# A minibinder against a Methylobacterium cupin

The starting design was a 64-residue minibinder that laid a strand and two helices against its target, a cupin domain-containing protein from Methylobacterium.

Starting design: MRWEINEEPGSPWVSVKVYEDDGTPWVEIYANRDNERDLYSLWITLAMAGDEELAARAVERVLR

Target, possibly one domain of the full protein: MASHVHHGPGPDAIIGGMRITYLARSDETADGLGIYRVDMDPHAPGAGLHRHARLTETFAVEAGRLALRVDGADHDLGPGDFALIPPGVAHAFANRGDRPVRFTLSFAPALGREGFSRAWRGWPRKAASRIRPR

Folding the sequences together gives this model.
């Protein structure tokens, strides 16, 4: 594994109101570490409540205020604030405010999902509220 | 990659469990199927953790 220096402004992927720049990809770190810059529009939903079986995830807020739920507790993180989430711990995040949010997201080991398209695809709105489980 | 949806009769809450190819659990996501913001966030979570096609299929299957 060679040293890695990231240049360029991104974004590399757009998911809803989030723009993601892959600062360190899984294939650049031998699956050991993933580091993403995340920019969220005002009022943007983020990842819903979830937990990872095997990785540690961190949030380091650079600008704005991030709403972060961890282990059933709600946190409001501002610039300079940090959270580390161990495997198995449920968490969710969103930008619930009126200003943009930027934070650095990291994973150890790497998430391995940097192949996501840059092009935004809208989620299937007209099917979303009417499809039943089989 | 394999996934399954768990739900109980009479409850709007569901969970989506995603497994690696070797059967190892990878991520579990929770959503209230009657809440549009939860459904959107479920899609976002799966898109970030998997592929976009899986996210779309999972959301469509979770919905009533």
């Amino acid at each position: 594994m060679a040293s890695h220096v990231h240049h360029g402004p991104g974004p590399d992927a757009i998911i809803g109101g989030m723009r993601i720049t892959y600062l360190a990809r899984s294939d650049e770190t031998a699956d050991g570490l993933g580091i993403y810059r995340v920019d969220m529009d005002p009022h943007a939903p983020g990842a819903g409540l979830h937990r990872h079986a095997r990785l540690t995830e961190t949030f380091a807020v650079e600008a704005g205020r991030l709403a972060l739920r961890v282990d059933g507790a709600d946190h409001d993180l501002g610039p300079g604030d940090f959270a580390l989430i161990p495997p198995g711990v449920a968490h969710a995040f969103a930008n619930r405010g009126d200003r943009p949010v930027r934070f650095t997201l990291s994973f150890a080991p790497a998430l391995g999902r940097e192949g996501f398209s840059r092009a935004w695809r809208g989620w299937p709105r007209k099917a979303a509220s009417r499809i039943r489980p089989r | 990659m394999r996934w399954e949806i768990n739900e109980e009769p009479g409850s709007p809450w569901v969970s989506v469990k995603v497994y690696e190819d070797d059967g190892t659990p990878w991520v579990e996501i929770y959503a209230n199927r009657d809440n549009e913001r939860d459904l959107y966030s479920l899609w976002i979570t799966l898109a970030m953790a998997g592929d976009e096609e899986l996210a779309a299929r999972a959301v469509e299957r979770v919905l009533r």

The binder's third strand ran alongside the target chain, with Trp26, Glu28 and Tyr30 making backbone hydrogen bonds to target Ala53, Arg51 and Leu49, respectively. Its first helix lay across the target loop from Pro45 to Gly48 and reached a hydrophobic surface around target Ile15 and Trp123, which the second helix helped to cover.

All structures and binding changes described here were computed by structure prediction, and none was measured experimentally. Each variant was made from, and compared with, the best design so far, called the incumbent.

## Arg37 to Met

Changing Arg37 to Met left predicted binding about the same. In the first helix, both side chains rested against target Pro45. Methionine removed a positive charge near target Arg96, but any relief of repulsion apparently mattered little, and the edit was not kept.

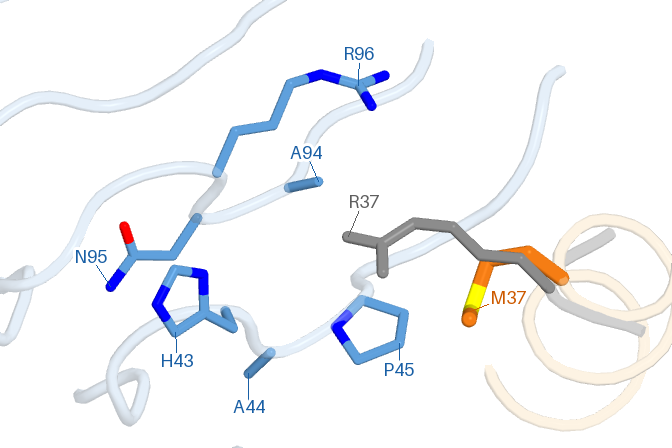
Arg37 to Met near target Pro45 and Arg96, with the old side chain gray, the new one orange and target residues blue. Each close-up shows one of several predicted models, with close polar atoms joined by dashes; the text goes by what most predictions agree on, which may be fewer bonds.

## Met48 to Gln and Arg64 to Glu

Met48 to Gln with Arg64 to Glu was disfavored by the calculation. From the first helix, methionine had nestled against target Met18, Ile20 and Phe93, whereas glutamine only grazed that region. Terminal position 64 made marginal contact either way, and binder Glu20 lost its salt bridge to target Arg54. A polar amide probably suited the hydrophobic patch less well, although the edits were not separated.

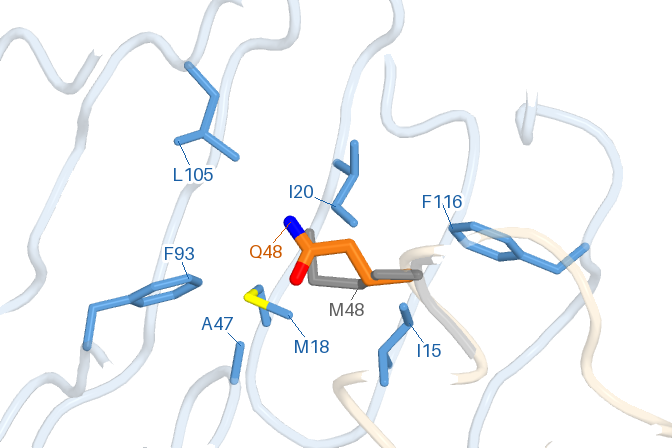
Met48 to Gln beside target Met18, Ile20 and Phe93.

## Glu20 to Tyr and Arg61 to Val

The calculation was indifferent to Glu20 to Tyr with Arg61 to Val, so the starting design remained the incumbent. Loop position 20 gave up its salt bridge to target Arg54, while position 61, in the second helix, had no lasting contact before or after. That salt bridge appeared dispensable.

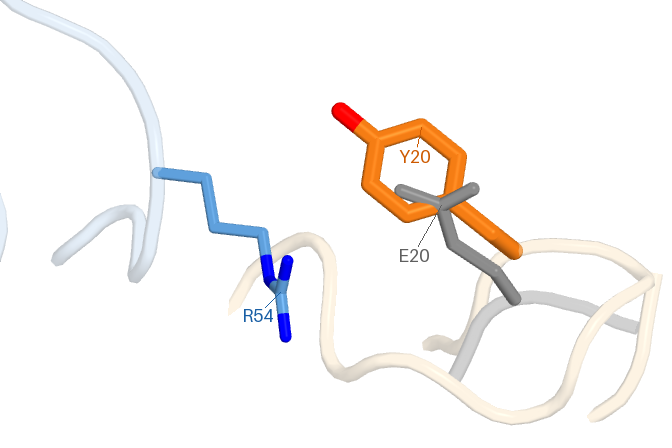
Glu20 to Tyr near target Arg54.

## Tyr30 to Phe and Glu52 to Arg

With Tyr30 to Phe and Glu52 to Arg, the modelled interface improved, and both edits were carried forward. Phenylalanine preserved the strand's backbone bond to target Leu49. Lacking the hydroxyl, it lay against target Arg51 where tyrosine had made a hydrogen bond, and binder Glu28 also settled against that arginine. Position 52, in the second helix, only brushed the target in either form. Closer packing around target Arg51 was a plausible cause, but neither edit was tested alone.

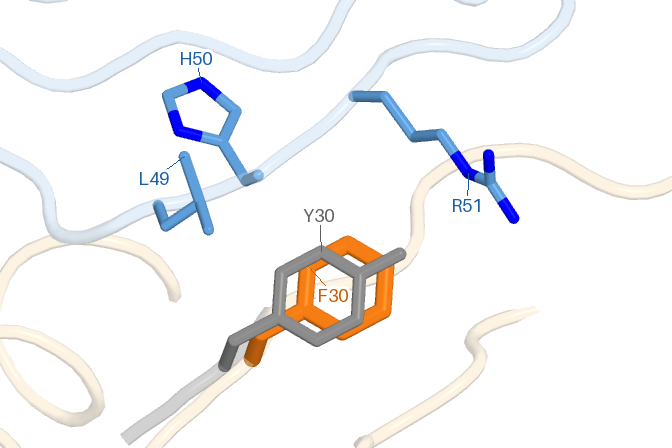
Tyr30 to Phe alongside target Leu49, His50 and Arg51.

## Glu36 to Pro and Arg52 to Glu

Glu36 to Pro with Arg52 to Glu made no appreciable difference to predicted binding and was not adopted. Proline loosened the first helix's contact with target Ile131, while the restored glutamate leaned on target Phe116. This suggested that binder Arg52 was not essential, though opposing effects could have cancelled.

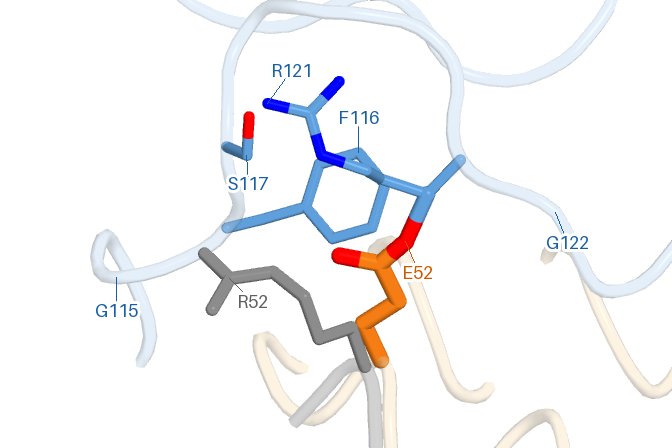
Arg52 to Glu near target Phe116, Ser117 and Arg121.

## Glu28 to Arg and Arg33 to Thr

The variant carrying Glu28 to Arg and Arg33 to Thr was predicted to bind worse. Position 28 kept its backbone bond to target Arg51, but their salt bridge gave way to two neighboring positive charges. Repulsion was a likely contributor. Loop position 33 had no persistent target contact in either form, yet it could have shared in the loss.

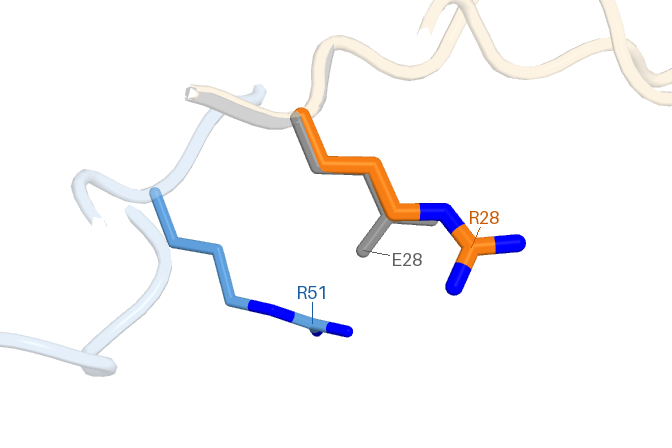
Glu28 to Arg beside target Arg51.

## Arg33 to Glu and Glu36 to Ala

The calculation strongly disfavored Arg33 to Glu with Glu36 to Ala. In the incumbent, Glu36 had rested on target Ile131 and Arg33 had lacked a regular partner. The variant could not be placed reliably on the target, so its contacts offered no explanation.

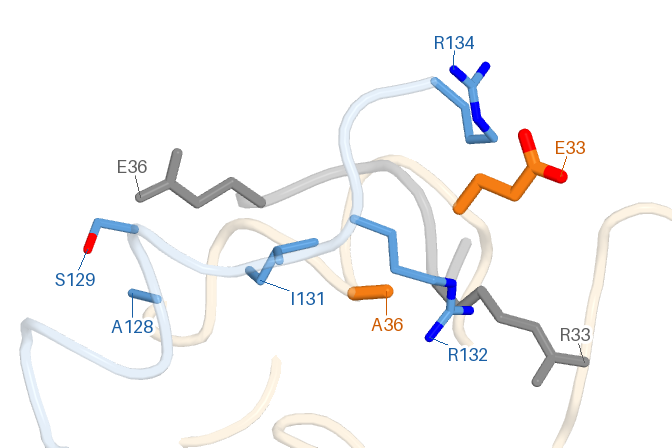
Arg33 to Glu and Glu36 to Ala, overlaid on the incumbent's pose near target Ile131, Arg132 and Arg134.

## Ile29 to Phe and Ser41 to His

Ile29 to Phe and Ser41 to His together were predicted to diminish binding greatly. Strand position 29 still met target His50. Histidine retained a hydrogen bond to the backbone of target Gly46, but the backbone bond between position 41 and target Gly48 disappeared. Further along the first helix, contacts with target Pro45, Ile15 and Ile20 were lost, suggesting that one or both larger side chains had displaced the helix.

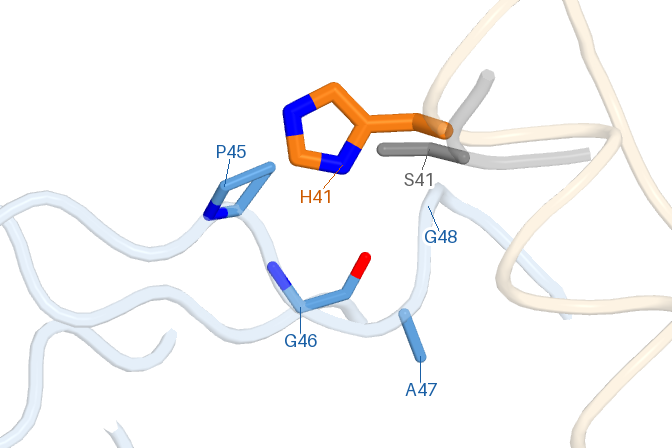
Ser41 to His against the target loop from Pro45 to Gly48.

## Arg33 to Glu

On its own, Arg33 to Glu made the modelled interface deteriorate. Neither residue engaged the target consistently, and the only new contact was between binder Phe30 and target His50. The contacts did not explain the result.

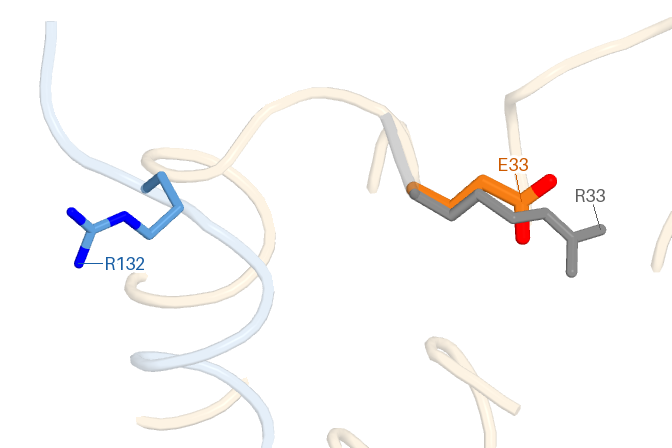
Arg33 to Glu near target Arg132.

## Arg33 to Glu and Glu36 to Trp

Combining Arg33 to Glu with Glu36 to Trp gave a variant predicted to bind far worse. Position 33 stayed unengaged, and tryptophan took over glutamate's contact with target Ile131. Among other shifts, binder Leu63 left that isoleucine and binder Ser41 lost its backbone bond to target Gly48. Since the decline exceeded that for Arg33 to Glu alone, replacing Glu36 probably added a cost. Bulk could not be the whole explanation, as alanine had fared similarly in this pairing.

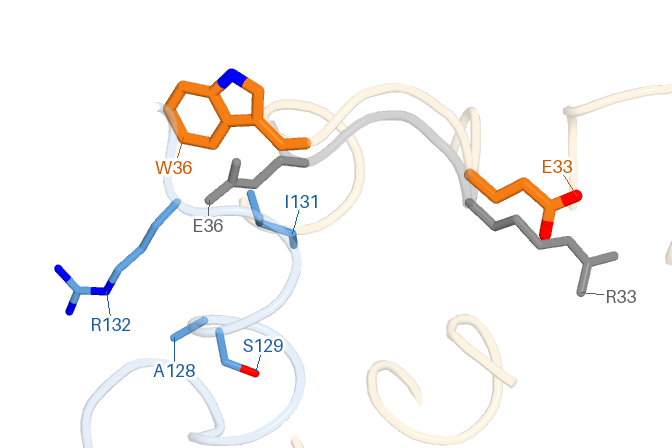
Arg33 to Glu and Glu36 to Trp near target Ile131 and Arg132.

## Arg33 to Phe

Arg33 to Phe was predicted to diminish binding. The ring gained a contact with target Arg134, where the original side chain had held none, so the contacts again left the loss unexplained. With acidic and aromatic replacements both disfavored, arginine may have helped indirectly, perhaps by supporting the binder's loop.

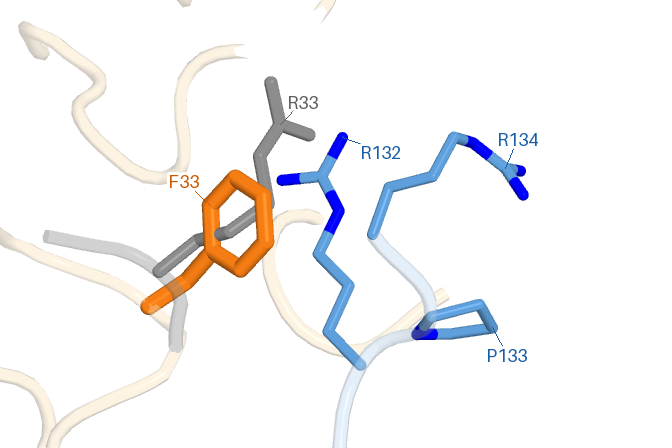
Arg33 to Phe beside target Arg132, Pro133 and Arg134.

## Ile29 to Glu

After the single edit Ile29 to Glu, the modelled interface deteriorated sharply. Glutamate still touched target His50 and also reached target Gly48, but it formed no hydrogen bond or salt bridge with either. The likely cost was stripping water from a carboxylate without supplying a polar partner.

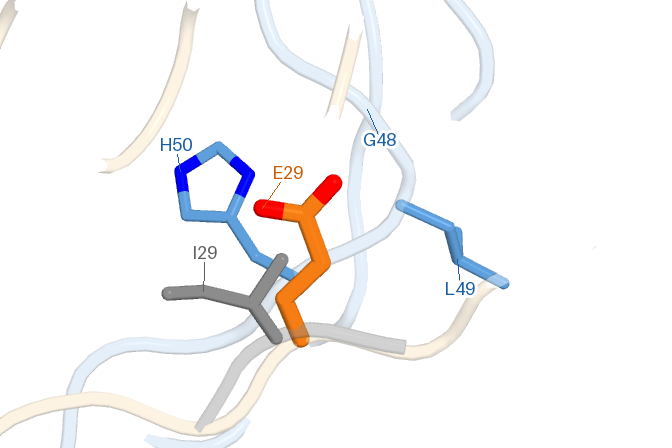
Ile29 to Glu next to target Gly48, Leu49 and His50.

## Glu28 to Gln and Phe30 to Lys

Glu28 to Gln with Phe30 to Lys was heavily disfavored by the calculation, and no dependable bound arrangement emerged. The incumbent had flanked target Arg51 with a carboxylate and an aromatic ring. Removing both while introducing a positive charge plausibly undermined the strand pairing.

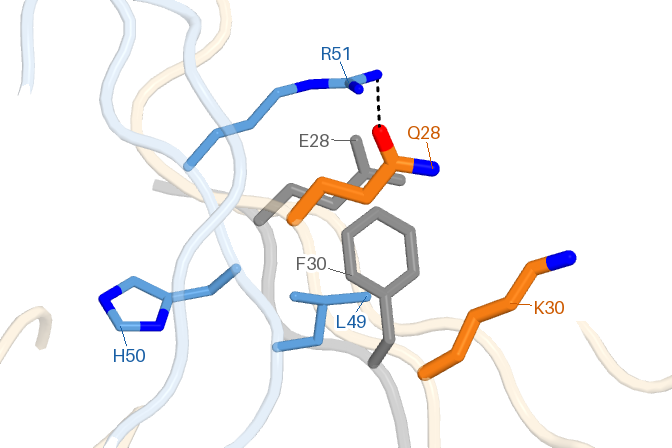
Glu28 to Gln and Phe30 to Lys with target Leu49, His50 and Arg51.

## Glu28 to Gln and Arg37 to His

A variant with Glu28 to Gln and Arg37 to His was predicted to bind much worse. Glutamine maintained the backbone pairing with target Arg51 but replaced the salt bridge with a hydrogen bond, and histidine lost touch with target Pro45. Position 37 had earlier tolerated methionine, which pointed toward the missing negative charge without excluding an effect of histidine.

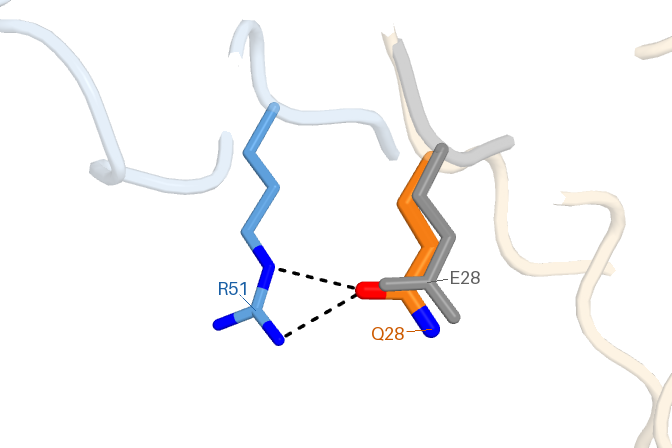
Glu28 to Gln beside target Arg51.

## Glu28 to Arg and Leu39 to Val

Glu28 to Arg with Leu39 to Val was predicted to diminish binding severely. The original residues had supplied the salt bridge to target Arg51 and a first-helix contact with target Ile131. The variant's placement was too uncertain to interpret. Charge repulsion was again plausible, but its share could not be separated from that of the shorter side chain at position 39.

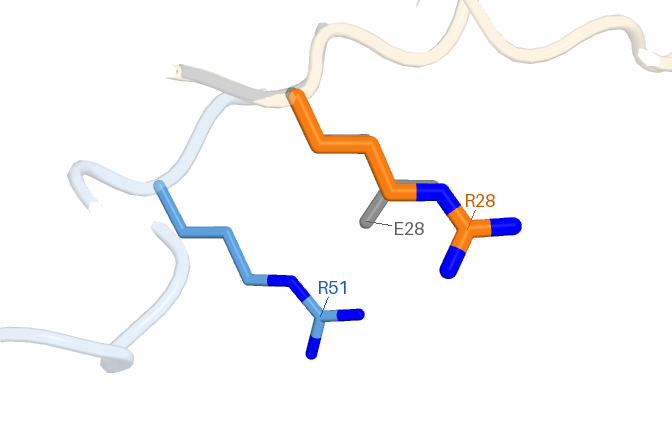
Glu28 to Arg, overlaid on the incumbent's pose beside target Arg51.

## Ser41 to Ala and Gly50 to Ala

Ser41 to Ala with Gly50 to Ala was favored by the calculation and became the incumbent. Binder Ala41 only skimmed the target loop, without the earlier hydrogen bonds to target Gly46 and Gly48, and binder position 50 remained in faint contact with target Arg113. Binder Trp26 exchanged a contact with that arginine for one with target Leu55.

These contacts did not clearly account for the gain. Alanine favors helices more than serine or glycine does, so either edit or both may have steadied the first helix.

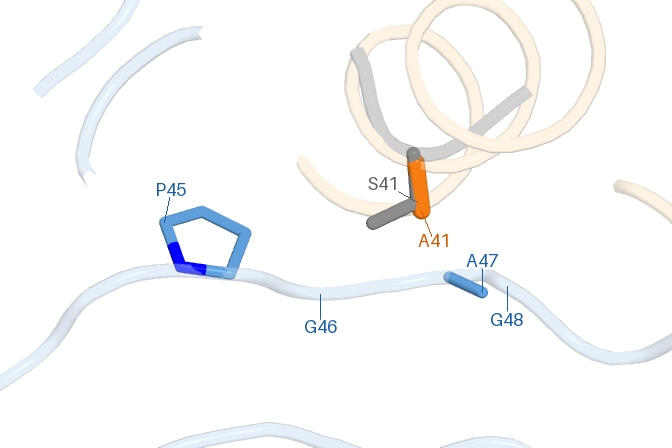
Ser41 to Ala beside target Pro45, Gly46, Ala47 and Gly48.

## Ile29 to Ala

Ile29 to Ala was predicted to boost binding and was carried forward. Isoleucine had pressed against target His50, whereas alanine made only glancing contact, and binder Phe30 now met the histidine. That new contact had also appeared in disfavored variants, so it was hardly a sufficient explanation. A small, uncharged side chain may have let the strand seat more comfortably, consistent with the large losses for glutamate and for the pair of edits that included phenylalanine here.

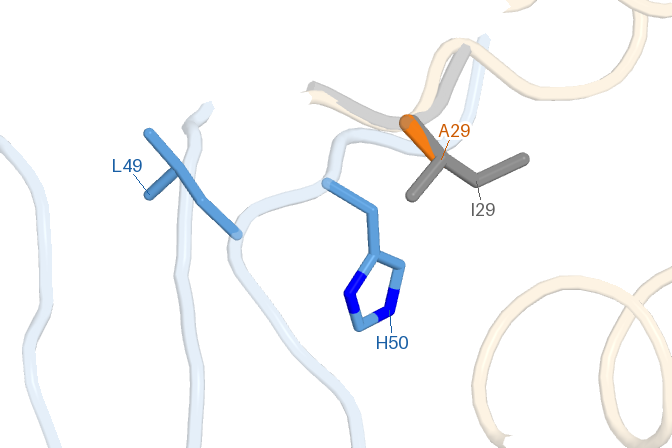
Ile29 to Ala next to target Leu49 and His50.

## Leu39 to His and Thr45 to Glu

With Leu39 to His and Thr45 to Glu, both in the first helix, the modelled interface deteriorated. Position 39 lost a faint contact with target Trp123. Glutamate gained a hydrogen bond to target His50 but gave up threonine's bond to the backbone of target Gly48. The short, neutral side chain may have suited this loop better, though histidine could also have contributed.

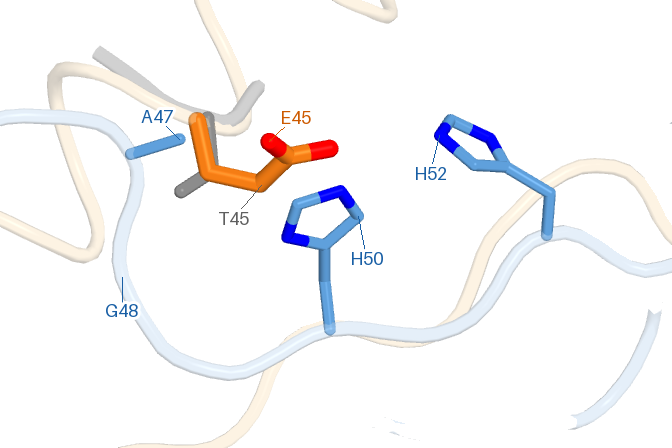
Thr45 to Glu among target Ala47, Gly48, His50 and His52.

## The resulting design

The best design carried Ile29 to Ala, Tyr30 to Phe, Ser41 to Ala, Gly50 to Ala and Glu52 to Arg. It was predicted to bind far better than the start, and its interface was modelled with confidence.

Final design: MRWEINEEPGSPWVSVKVYEDDGTPWVEAFANRDNERDLYALWITLAMAADRELAARAVERVLR

In this complex, binder Ala41 made the backbone bond to target Gly48, and binder Arg52 lay against target Trp120.

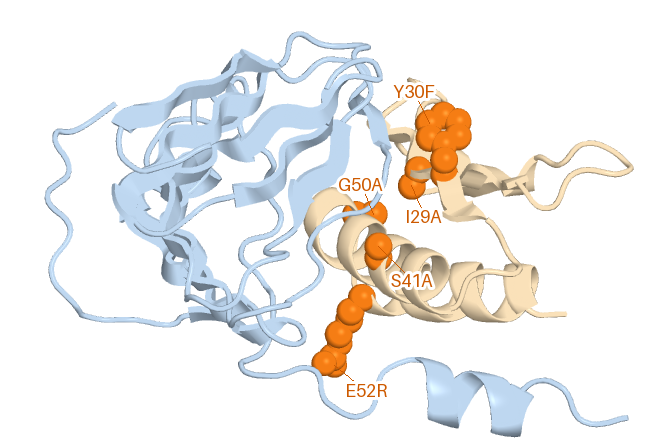
The whole final complex, with the target pale blue, the binder pale orange and side chains that differ from the start as orange spheres.

## What this target wants from a binder

The predictions favored a strand paired with the target backbone from Leu49 to Ala53. On that strand, Trp26 covered target Leu55 and Leu111, Val27 met target His50 and His52, and an acidic Glu28 and aromatic Phe30 flanked target Arg51. Every variant that replaced Glu28 was disfavored, although each carried a second edit. At binder position 29, single edits showed a preference for alanine over isoleucine, and for isoleucine over glutamate.

In the helices, the favored design presented hydrophobic Tyr40, Trp43, Ile44 and Val59 to the surface formed by target Ile15, Pro45, Trp120 and Trp123, though these binder positions were never varied. Small, neutral Ala41 and Thr45 held the backbone of target Gly48.

The predictions argued against a negative charge at binder position 29 and against replacing binder Arg33, despite its lack of a lasting contact. Less directly, paired edits cautioned against a neutral or positive residue at binder position 28, bulky rings at 29 and 41, glutamate at 45 and glutamine at 48.